Nanobody mutations against a response regulator receiver domain from Ohtaekwangia

The target is a response regulator receiver domain-containing protein from Ohtaekwangia: MENTICFFLVDDDADDQEIFSLALQGVKASTRLEFANDGVEAITRIQNDTSFLPHCIFIDLNMPRMNGQQCLQELRKIDRISQVPIVMYSTTVHPQYLKDALHHGATDFIEKPITIEALTESLSKVFHMLKDSFAVITRSVSKS
The binder is a nanobody, which starts as: EVQLVESGGGLVQAGGSLRLSCVASGIDVRDNWLAWYRQPPGNERDWVATIGLISTYYADSVKGRFTVSRDNAKNTLYLQMNSLEPEDTATYYCWDYQNEIWGQGTLVTVSS

The two are predicted to dock like this:
């Protein structure tokens, strides 16, 4: 019952959305995928639909209207998702991008894989990270 | 208080291997982005590798030779260094992105 993990992908490219969907289906676990086509749509949905609480948000760094760093900063101003992991998702990675993303509240940064198989592997790792975080959070609450 | 303590440095022959450790306290290595940097004698610190929550990244000069990993049970970050070259001689530092804290460093000397 609690094994269904909801992923929310913010990416303006329909091909990237389709690839992400196919890769996520390859994760041998109960998952659900929601999309936003740009940062403004993502922010609006989170602000307006208080019943929508994804377990993890992926933000494409390179979006033409609102770049991923702007989207990250705005989403982190929304209190009800303050504990939701946000993963930056980009074709390039180097230490300054990593530092900037973490400074603005990103949980992780993933370089876009070349193949669907490689993306499925990355998403499986995210799934296990989310399961471990839920277990840690549960133990921490009972200790305090 | 967040603390990072590196160990495992020493003298090694070129072509050899060495594993560095960085024991963390005050943070959980599962939840933090951690990195290795190195400072060659008389030079600035250079980025070596980063381990995020699910991803790893390496400088071009160490790709294929170095592997970063962590042991959550021991709250420890590792750097496995293989095929060492004299140019790898440096003080190696552990770094925590979230708290912006450095370790004290461990010296690696690679002899030709």
């Amino acid at each position: 019952m609690e094994n269904t993990i909801c992923f929310f992908l913010v990416d303006d490219d329909a091909d990237d959305q389709e690839i992400f969907s196919l890769a996520l289906q390859g994760v041998k676990a109960s998952t659900r995928l929601e999309f936003a086509n740009d940062g403004v749509e993502a922010i609006t949905r989170i602000q307006n639909d208080t019943s929508f609480l994804p377990h993890c948000i992926f933000i494409d760094l390179n979006m033409p209207r609102m770049n991923g760093q702007q989207c990250l900063q705005e989403l982190r101003k929304i209190d009800r998702i303050s504990q939701v992991p946000i993963v930056m998702y980009s074709t390039t990675v180097h230490p300054q991008y990593l530092k900037d993303a973490l400074h603005h509240g990103a949980t992780d940064f993933i370089e876009k894989p070349i193949t669907i198989e490689a993306l499925t592997e990355s998403l499986s790792k995210v799934f296990h990270m989310l399961k471990d975080s839920f277990a840690v959070i549960t133990r921490s609450v009972s200790k305090s | 208080e967040v603390q990072l303590v590196e160990s495992g440095g020493g003298l090694v022959q070129a072509g050899g291997s060495l594993r560095l450790s960085c024991v963390a306290s005050g943070i959980d290595v599962r939840d933090n982005w951690l990195a290795w940097y190195r400072q060659p004698p008389g030079n600035e610190r250079d980025w070596v590798a980063t381990i995020g929550l699910i991803s790893t990244y390496y400088a071009d000069s160490v790709k294929g030779r170095f592997t970063v990993s962590r042991d959550n049970a021991k709250n420890t970050l590792y750097l496995q260094m293989n095929s060492l070259e004299p140019e790898d001689t440096a003080t190696y530092y552990c770094w925590d992105y979230q708290n912006e804290i450095w370790g004290q460093g461990t010296l690696v000397t690679v002899s030709s």
All structures and binding effects on this page are computed estimates, and only experiments could confirm them.

The first design carries two mutations in CDR2, Leu53Glu and Ile54Thr (residues are counted sequentially along each chain). As far as binding the target goes, the pair is predicted to be detrimental. In the parent sequence, Leu53 packs against the target's Thr107, Asp108 and Met129, while Ile54 lies over Ile110, Lys125, Val126 and Met129. Both also hydrogen-bond to Asp108 through their backbones. The model finds no trustworthy pose for the mutant, so its new contacts can't be read. Glu53 would bring a negative charge near the target's Asp108, a likely source of repulsion. The parent sequence stays as it was.

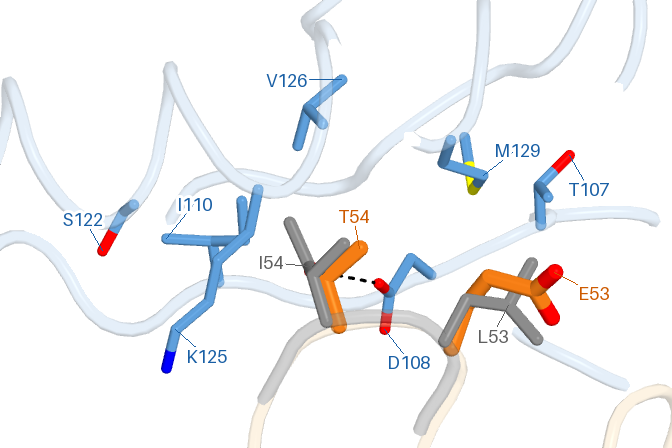
Close-up of Leu53Glu and Ile54Thr, with the old side chains in gray, the new ones in orange and target residues including Thr107, Asp108, Lys125 and Met129 in blue. The close-ups each come from a single predicted structure, whose polar contacts are dashed; the text goes by what most predictions agree on, which may be fewer bonds.

The next design combines Gly52Ala with Ile54Thr, both in CDR2. The pair appears beneficial to binding, by prediction, and becomes the new parent sequence. Residue 52 only grazes the target's Asp108 before and after. Thr54 keeps the backbone hydrogen bond to Asp108 and adds a second one, while giving up Ile110 and holding on to Lys125, Val126 and Met129. The extra hydrogen bond may help, but the contribution of Gly52Ala can't be separated out.

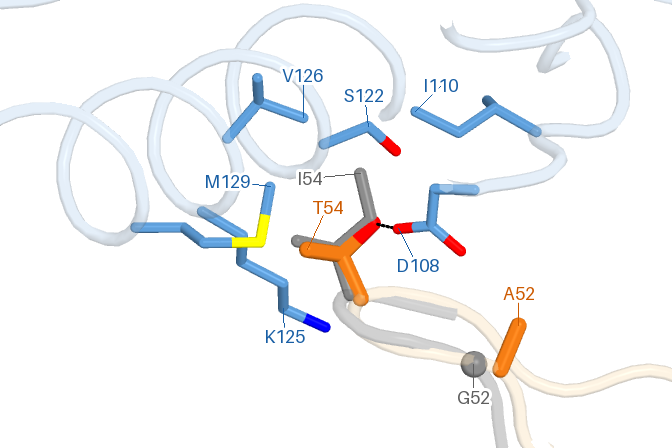
Close-up of Gly52Ala and Ile54Thr beside the target's Asp108, Ile110, Lys125, Val126 and Met129.

Thr54Tyr comes together with Gln98Met in CDR3. Re: this pair on this binder, it is predicted to bind the target more loosely, and the parent sequence is kept. Tyr54 retains its backbone bond to Asp108 but loses the second hydrogen bond and the contact with Lys125. Around it, Trp33 loses Phe109, and Leu53 loses Asp108 and Met129. Met98 touches Leu102 more lightly than Gln98 did. Tyrosine's bulk may be disturbing its neighbors here.

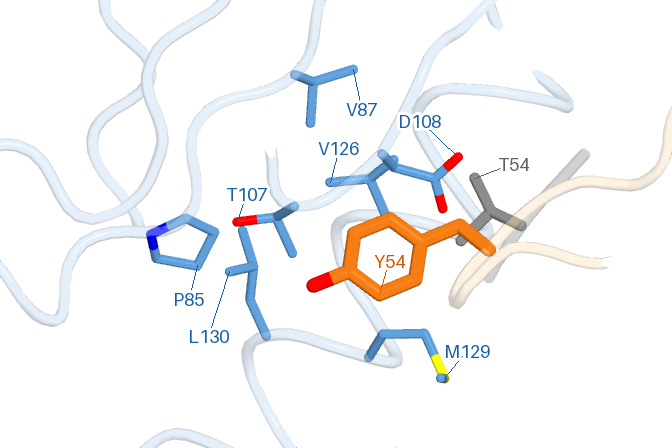
Close-up of Thr54Tyr with target residues including Thr107, Asp108, Val126 and Met129.

The next design has Thr54Val and Tyr57Phe, both in CDR2. As far as binding the target goes, the two together are expected to be beneficial, and both are carried forward. Val54 keeps its backbone bond to Asp108, drops the second one and regains Ile110. Phe57 still packs on Val93, Leu98 and Phe109, but without the hydroxyl it loses hydrogen bonds to the backbone of Phe109, Ile110 and Glu111. Those lost bonds don't seem essential; less polar side chains may suit this largely greasy surface.

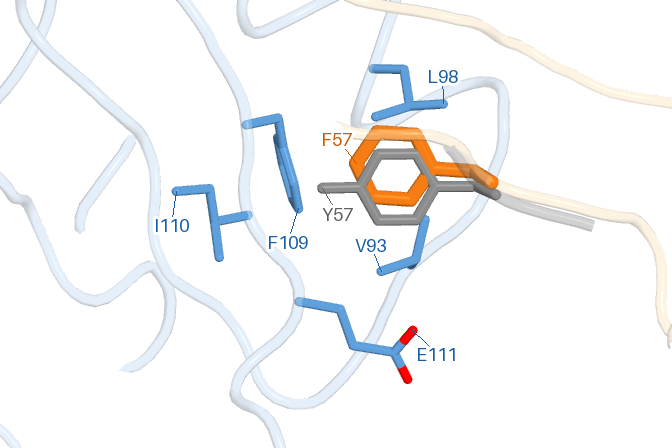
Close-up of Tyr57Phe with the target's Val93, Leu98, Phe109, Ile110 and Glu111.

Trp33Thr in CDR1 is paired with Ser55Arg in CDR2. The combination appears strongly detrimental to binding in the predictions, so neither mutation is kept. Trp33 spreads over the target's Leu98, Leu102, Thr107, Asp108 and Phe109, and its side chain hydrogen-bonds to the backbone of Thr107. Ser55 makes a side-chain hydrogen bond to the backbone of Phe109. The mutant has no reliable modelled pose. Threonine is far too small to replace tryptophan's broad aromatic surface, which may account for part of the loss.

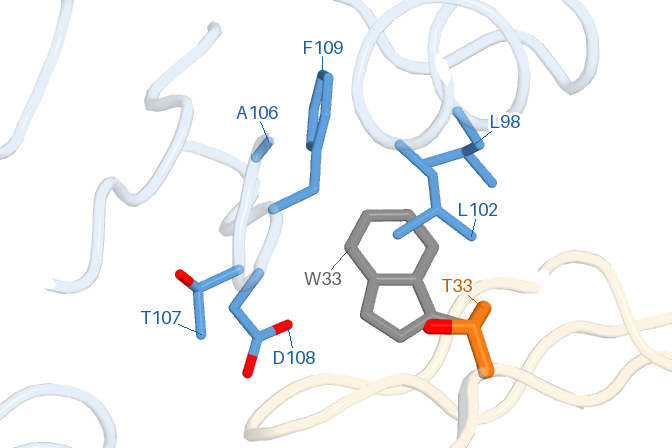
Close-up of Trp33Thr, laid onto the earlier design's pose, with target residues including Leu98, Leu102, Thr107 and Phe109.

Ala52Met is tried with Tyr97Phe in CDR3. Re: these two on this binder, the prediction is much looser binding, and the parent sequence stands. Met52 reaches Leu98 and Phe109, yet Trp33 loses Phe109 and Leu53 loses its packing on Asp108. Phe97 keeps Lys99 and Leu102 but lets go of Leu98. The longer Met52 may crowd its neighbors, though the design doesn't show which mutation costs more.

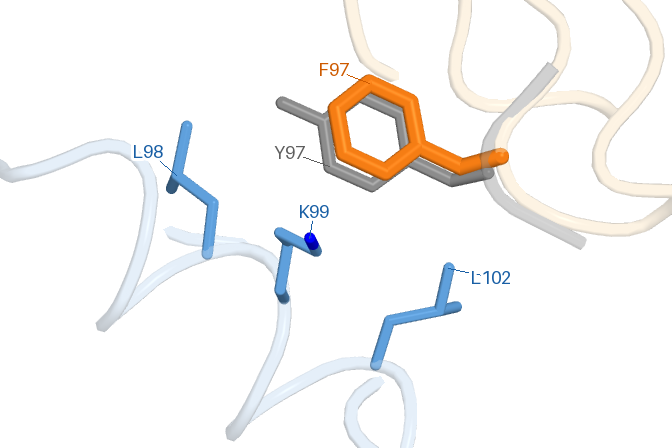
Close-up of Tyr97Phe with the target's Leu98, Lys99 and Leu102.

The next pair is Ala52Gly and Val54Ile. As far as binding the target goes, it is predicted to be detrimental, and the parent sequence is retained. Gly52 grazes Asp108 just as Ala52 did. Ile54 keeps every contact of Val54 and adds packing on Asp108 and Val126, while Leu53 loses its packing on Asp108. The contacts don't really explain the result; glycine's greater flexibility could be one factor.

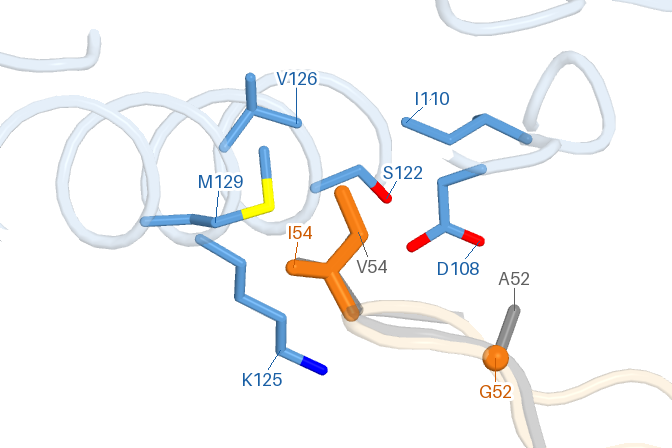
Close-up of Ala52Gly and Val54Ile with target residues including Asp108, Ile110, Lys125 and Met129.

Asp31Asn in CDR1 is combined with Gln98Asn in CDR3. The pair appears inconsequential for binding, as modelled, and isn't carried forward. Residue 31 has no steady contact with the target in either form. Asn98 makes lighter contact with Leu102 than Gln98 does, as expected of a shorter side chain, and the prediction hardly registers it.

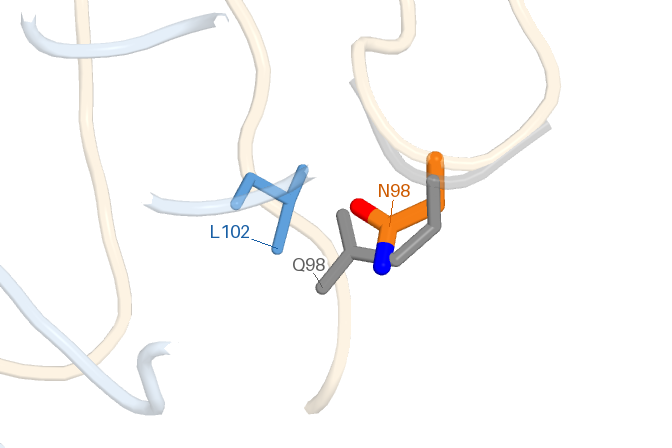
Close-up of Gln98Asn with the target's Leu102.

Leu53Met and Phe57Tyr go in together. Re: this pair on this binder, the model expects it to bind the target much more loosely, and neither mutation is kept. That isn't obvious from the contacts. Met53 adds Thr107, Tyr57 regains its side-chain hydrogen bonds to the backbone of Phe109, Ile110 and Glu111, and Ser55 gains one to Asp108. More contacts evidently don't guarantee a better prediction.

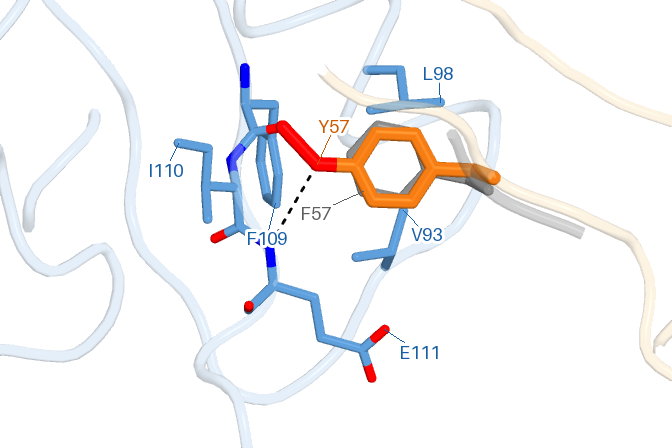
Close-up of Phe57Tyr with the target's Val93, Leu98, Phe109, Ile110 and Glu111.

Next come Ser55Ala and Tyr97Val. As far as binding the target goes, the two are predicted to be strongly detrimental, and the parent sequence remains. Ala55 has no hydroxyl, so the hydrogen bond to the backbone of Phe109 is gone, a plausible part of the loss. Val97 drops Leu98 but keeps Lys99 and Leu102, and its backbone bonds to His103. A new salt bridge between the binder's Glu100 and the target's Lys99 doesn't make up the difference.

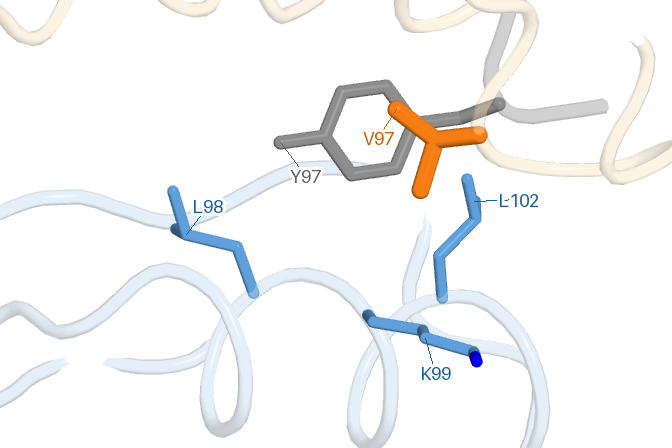
Close-up of Tyr97Val with the target's Leu98, Lys99 and Leu102.

Phe57Leu is joined by Tyr97Ile. The combination appears highly beneficial to binding in the predictions, and both mutations enter the parent sequence. Leu57 keeps Val93, Leu98 and Phe109 and adds Glu111. Ile97 retains Lys99 and Leu102 without Leu98. Nearby, the framework residue Trp47 gains Val93 and Leu98, and Ser55 gains a hydrogen bond to Asp108, while Leu53 loses its packing there. The smaller side chains may let the surroundings settle more closely, but the two mutations can't be credited separately.

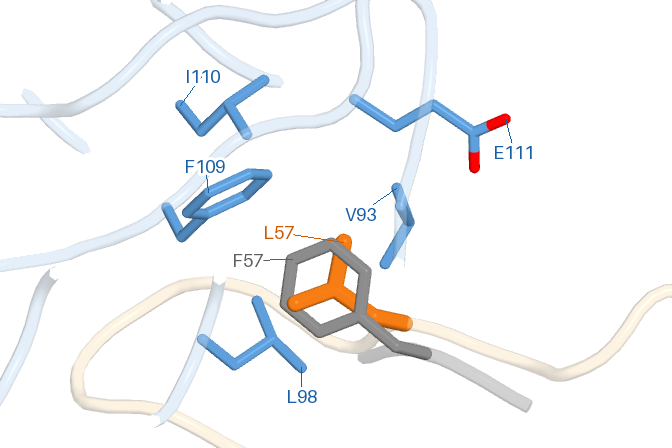
Close-up of Phe57Leu with the target's Val93, Leu98, Phe109, Ile110 and Glu111.

Thr50Gly and Ser55Gly both strip side chains from CDR2. Re: this pair on this binder, it is predicted to bind the target more loosely, so the parent sequence is unchanged. Gly50 loses Thr50's contact with Leu98, and Trp47 lets go of Leu98 too. Gly55 can bond to Asp108 only through its backbone, and the side-chain bond to the backbone of Phe109 disappears. Missing side chains are a reasonable explanation, despite small packing gains by Trp33, Ala52 and Val54.

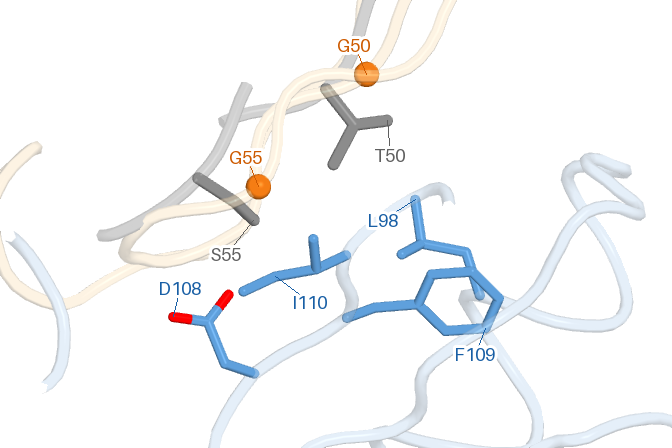
Close-up of Thr50Gly and Ser55Gly with the target's Leu98, Asp108, Phe109 and Ile110.

The same positions now take Thr50Ala and Ser55Tyr. As far as binding the target goes, this pair is expected to be detrimental, and it is dropped. Ala50 barely reaches Leu98. Tyr55 covers Val87, Asp108, Phe109, Ile110 and Ser122, and its side chain bonds to the backbone of Ser122, but both of Ser55's hydrogen bonds are lost. Trp33 also loses its bond to the backbone of Thr107, and Trp47 its contact with Leu98. Tyrosine may simply be too large for this spot.

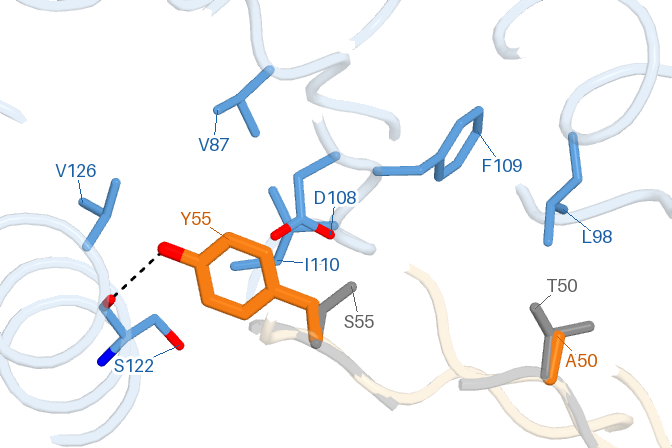
Close-up of Thr50Ala and Ser55Tyr with target residues including Leu98, Asp108, Phe109 and Ser122.

Val54Lys and Leu57Lys place two positive charges in CDR2. The pair appears strongly detrimental to binding, as predicted, and is not kept. Val54 packs on Lys125 and Met129, and Leu57 on Val93, Leu98, Phe109 and Glu111. No dependable pose emerges for the mutant. Lys54 would probably be repelled by the target's Lys125.

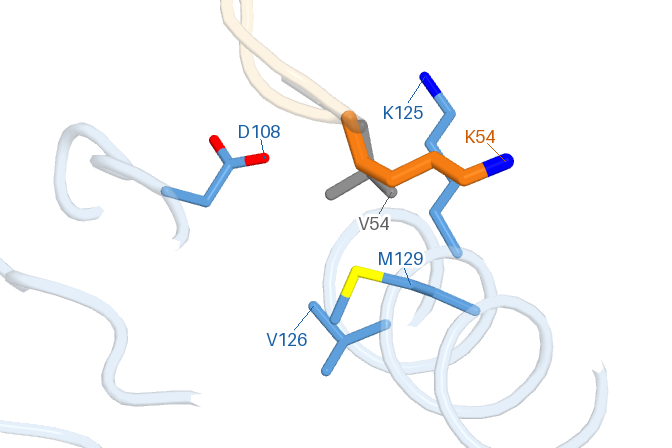
Close-up of Val54Lys, laid onto the earlier design's pose, with the target's Asp108, Lys125, Val126 and Met129.

Leu57Phe is tested with Gln98Met. Re: these two on this binder, the prediction is binding just like the parent sequence, which is kept. Phe57 loses Glu111, Trp47 loses Val93 and Leu98, and the salt bridge from the binder's Lys63 to Glu111 breaks. In exchange, Met98 holds Leu102 and adds His103, which Ile97 and Glu100 also reach. These gains and losses may roughly cancel.

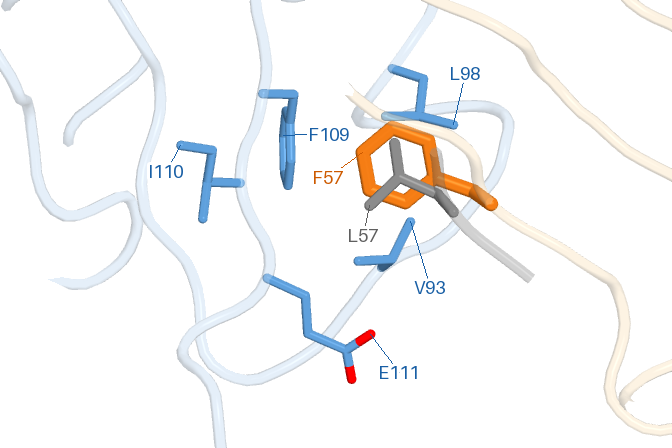
Close-up of Leu57Phe with the target's Val93, Leu98, Phe109, Ile110 and Glu111.

Arg30His in CDR1 accompanies Thr50Ile. As far as binding the target goes, the pair is predicted to be strongly detrimental, and the parent sequence holds. Residue 30 has no steady contact either way. Ile50 keeps Leu98 and adds Pro95, but Trp47 loses Val93 and Leu98, and Leu57 loses Glu111. The larger Ile50 may be getting in Trp47's way.

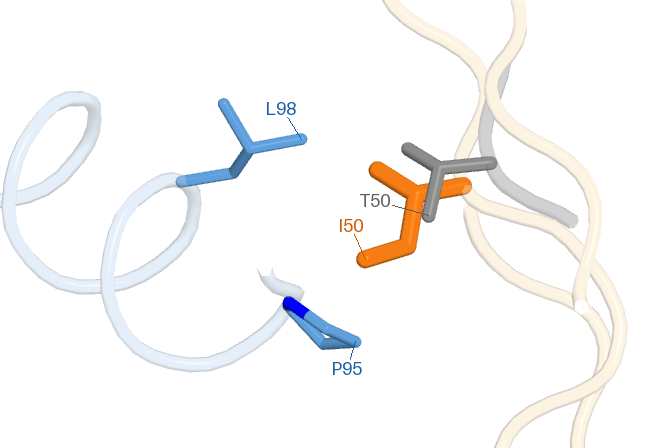
Close-up of Thr50Ile with the target's Pro95 and Leu98.

Ser55Leu is combined with Leu57Phe. The two together appear strongly detrimental to binding in the model, and neither is adopted. Leu55 packs on Asp108, Ile110, Ser122 and Lys125, but can't replace Ser55's side-chain hydrogen bonds. Phe57 loses Glu111, Trp33 loses Phe109 and Trp47 loses Leu98. Since Leu57Phe was roughly neutral alongside Gln98Met, Ser55Leu is the likelier culprit, though not a proven one.

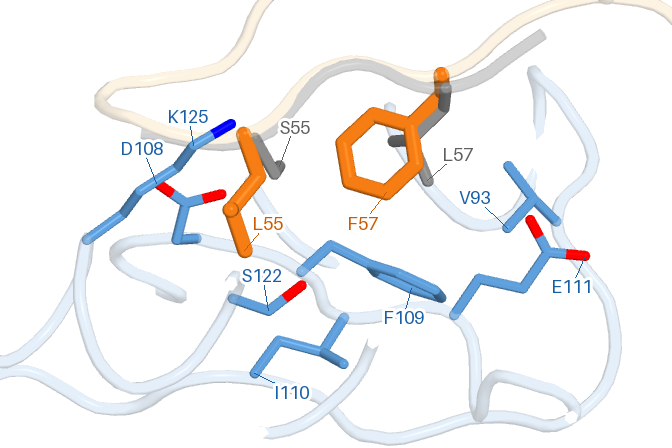
Close-up of Ser55Leu and Leu57Phe with target residues including Val93, Phe109, Glu111, Ser122 and Lys125.

The best design overall is the one that gained Phe57Leu and Tyr97Ile. It is predicted to bind far better than the starting nanobody, from which it differs by Gly52Ala, Ile54Val, Tyr57Leu and Tyr97Ile: EVQLVESGGGLVQAGGSLRLSCVASGIDVRDNWLAWYRQPPGNERDWVATIALVSTLYADSVKGRFTVSRDNAKNTLYLQMNSLEPEDTATYYCWDIQNEIWGQGTLVTVSS

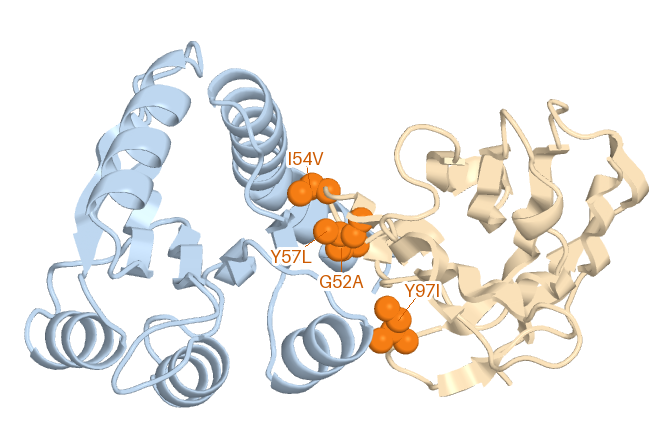
The whole complex, with the target in pale blue, the binder in pale orange and the side chains that differ from the start shown as orange spheres.

What this target wants, as far as the predictions go, is a mostly greasy CDR2 surface with a few well-placed polar groups. They favor keeping Trp33 as a broad aromatic across Leu98, Leu102 and Phe109, and Thr50 as a modest side chain that leaves Trp47 its place on Leu98; glycine, alanine and isoleucine at 50 all came in losing pairs. Position 53 is best left as leucine, since glutamate and methionine both sat in worse designs. Position 54 favors a compact side chain, with valine in the best design, and tyrosine and lysine look risky. Serine at 55 is the most consistent choice: arginine, alanine, glycine, tyrosine and leucine all appeared in weaker designs, and none keeps its side-chain bond to the backbone of Phe109.

At 57, a greasy leucine or phenylalanine is favored over tyrosine or lysine. At 97, isoleucine is favored, while phenylalanine and valine came in poor pairs. Position 98 looks tolerant, and alanine at 52 looks safer than methionine or glycine. Because mutations always came in pairs, these remain leanings rather than rules. The main things to avoid are charge at 53, 54 or 57, bulk at 50 or 55, and counting contacts as if each one must help.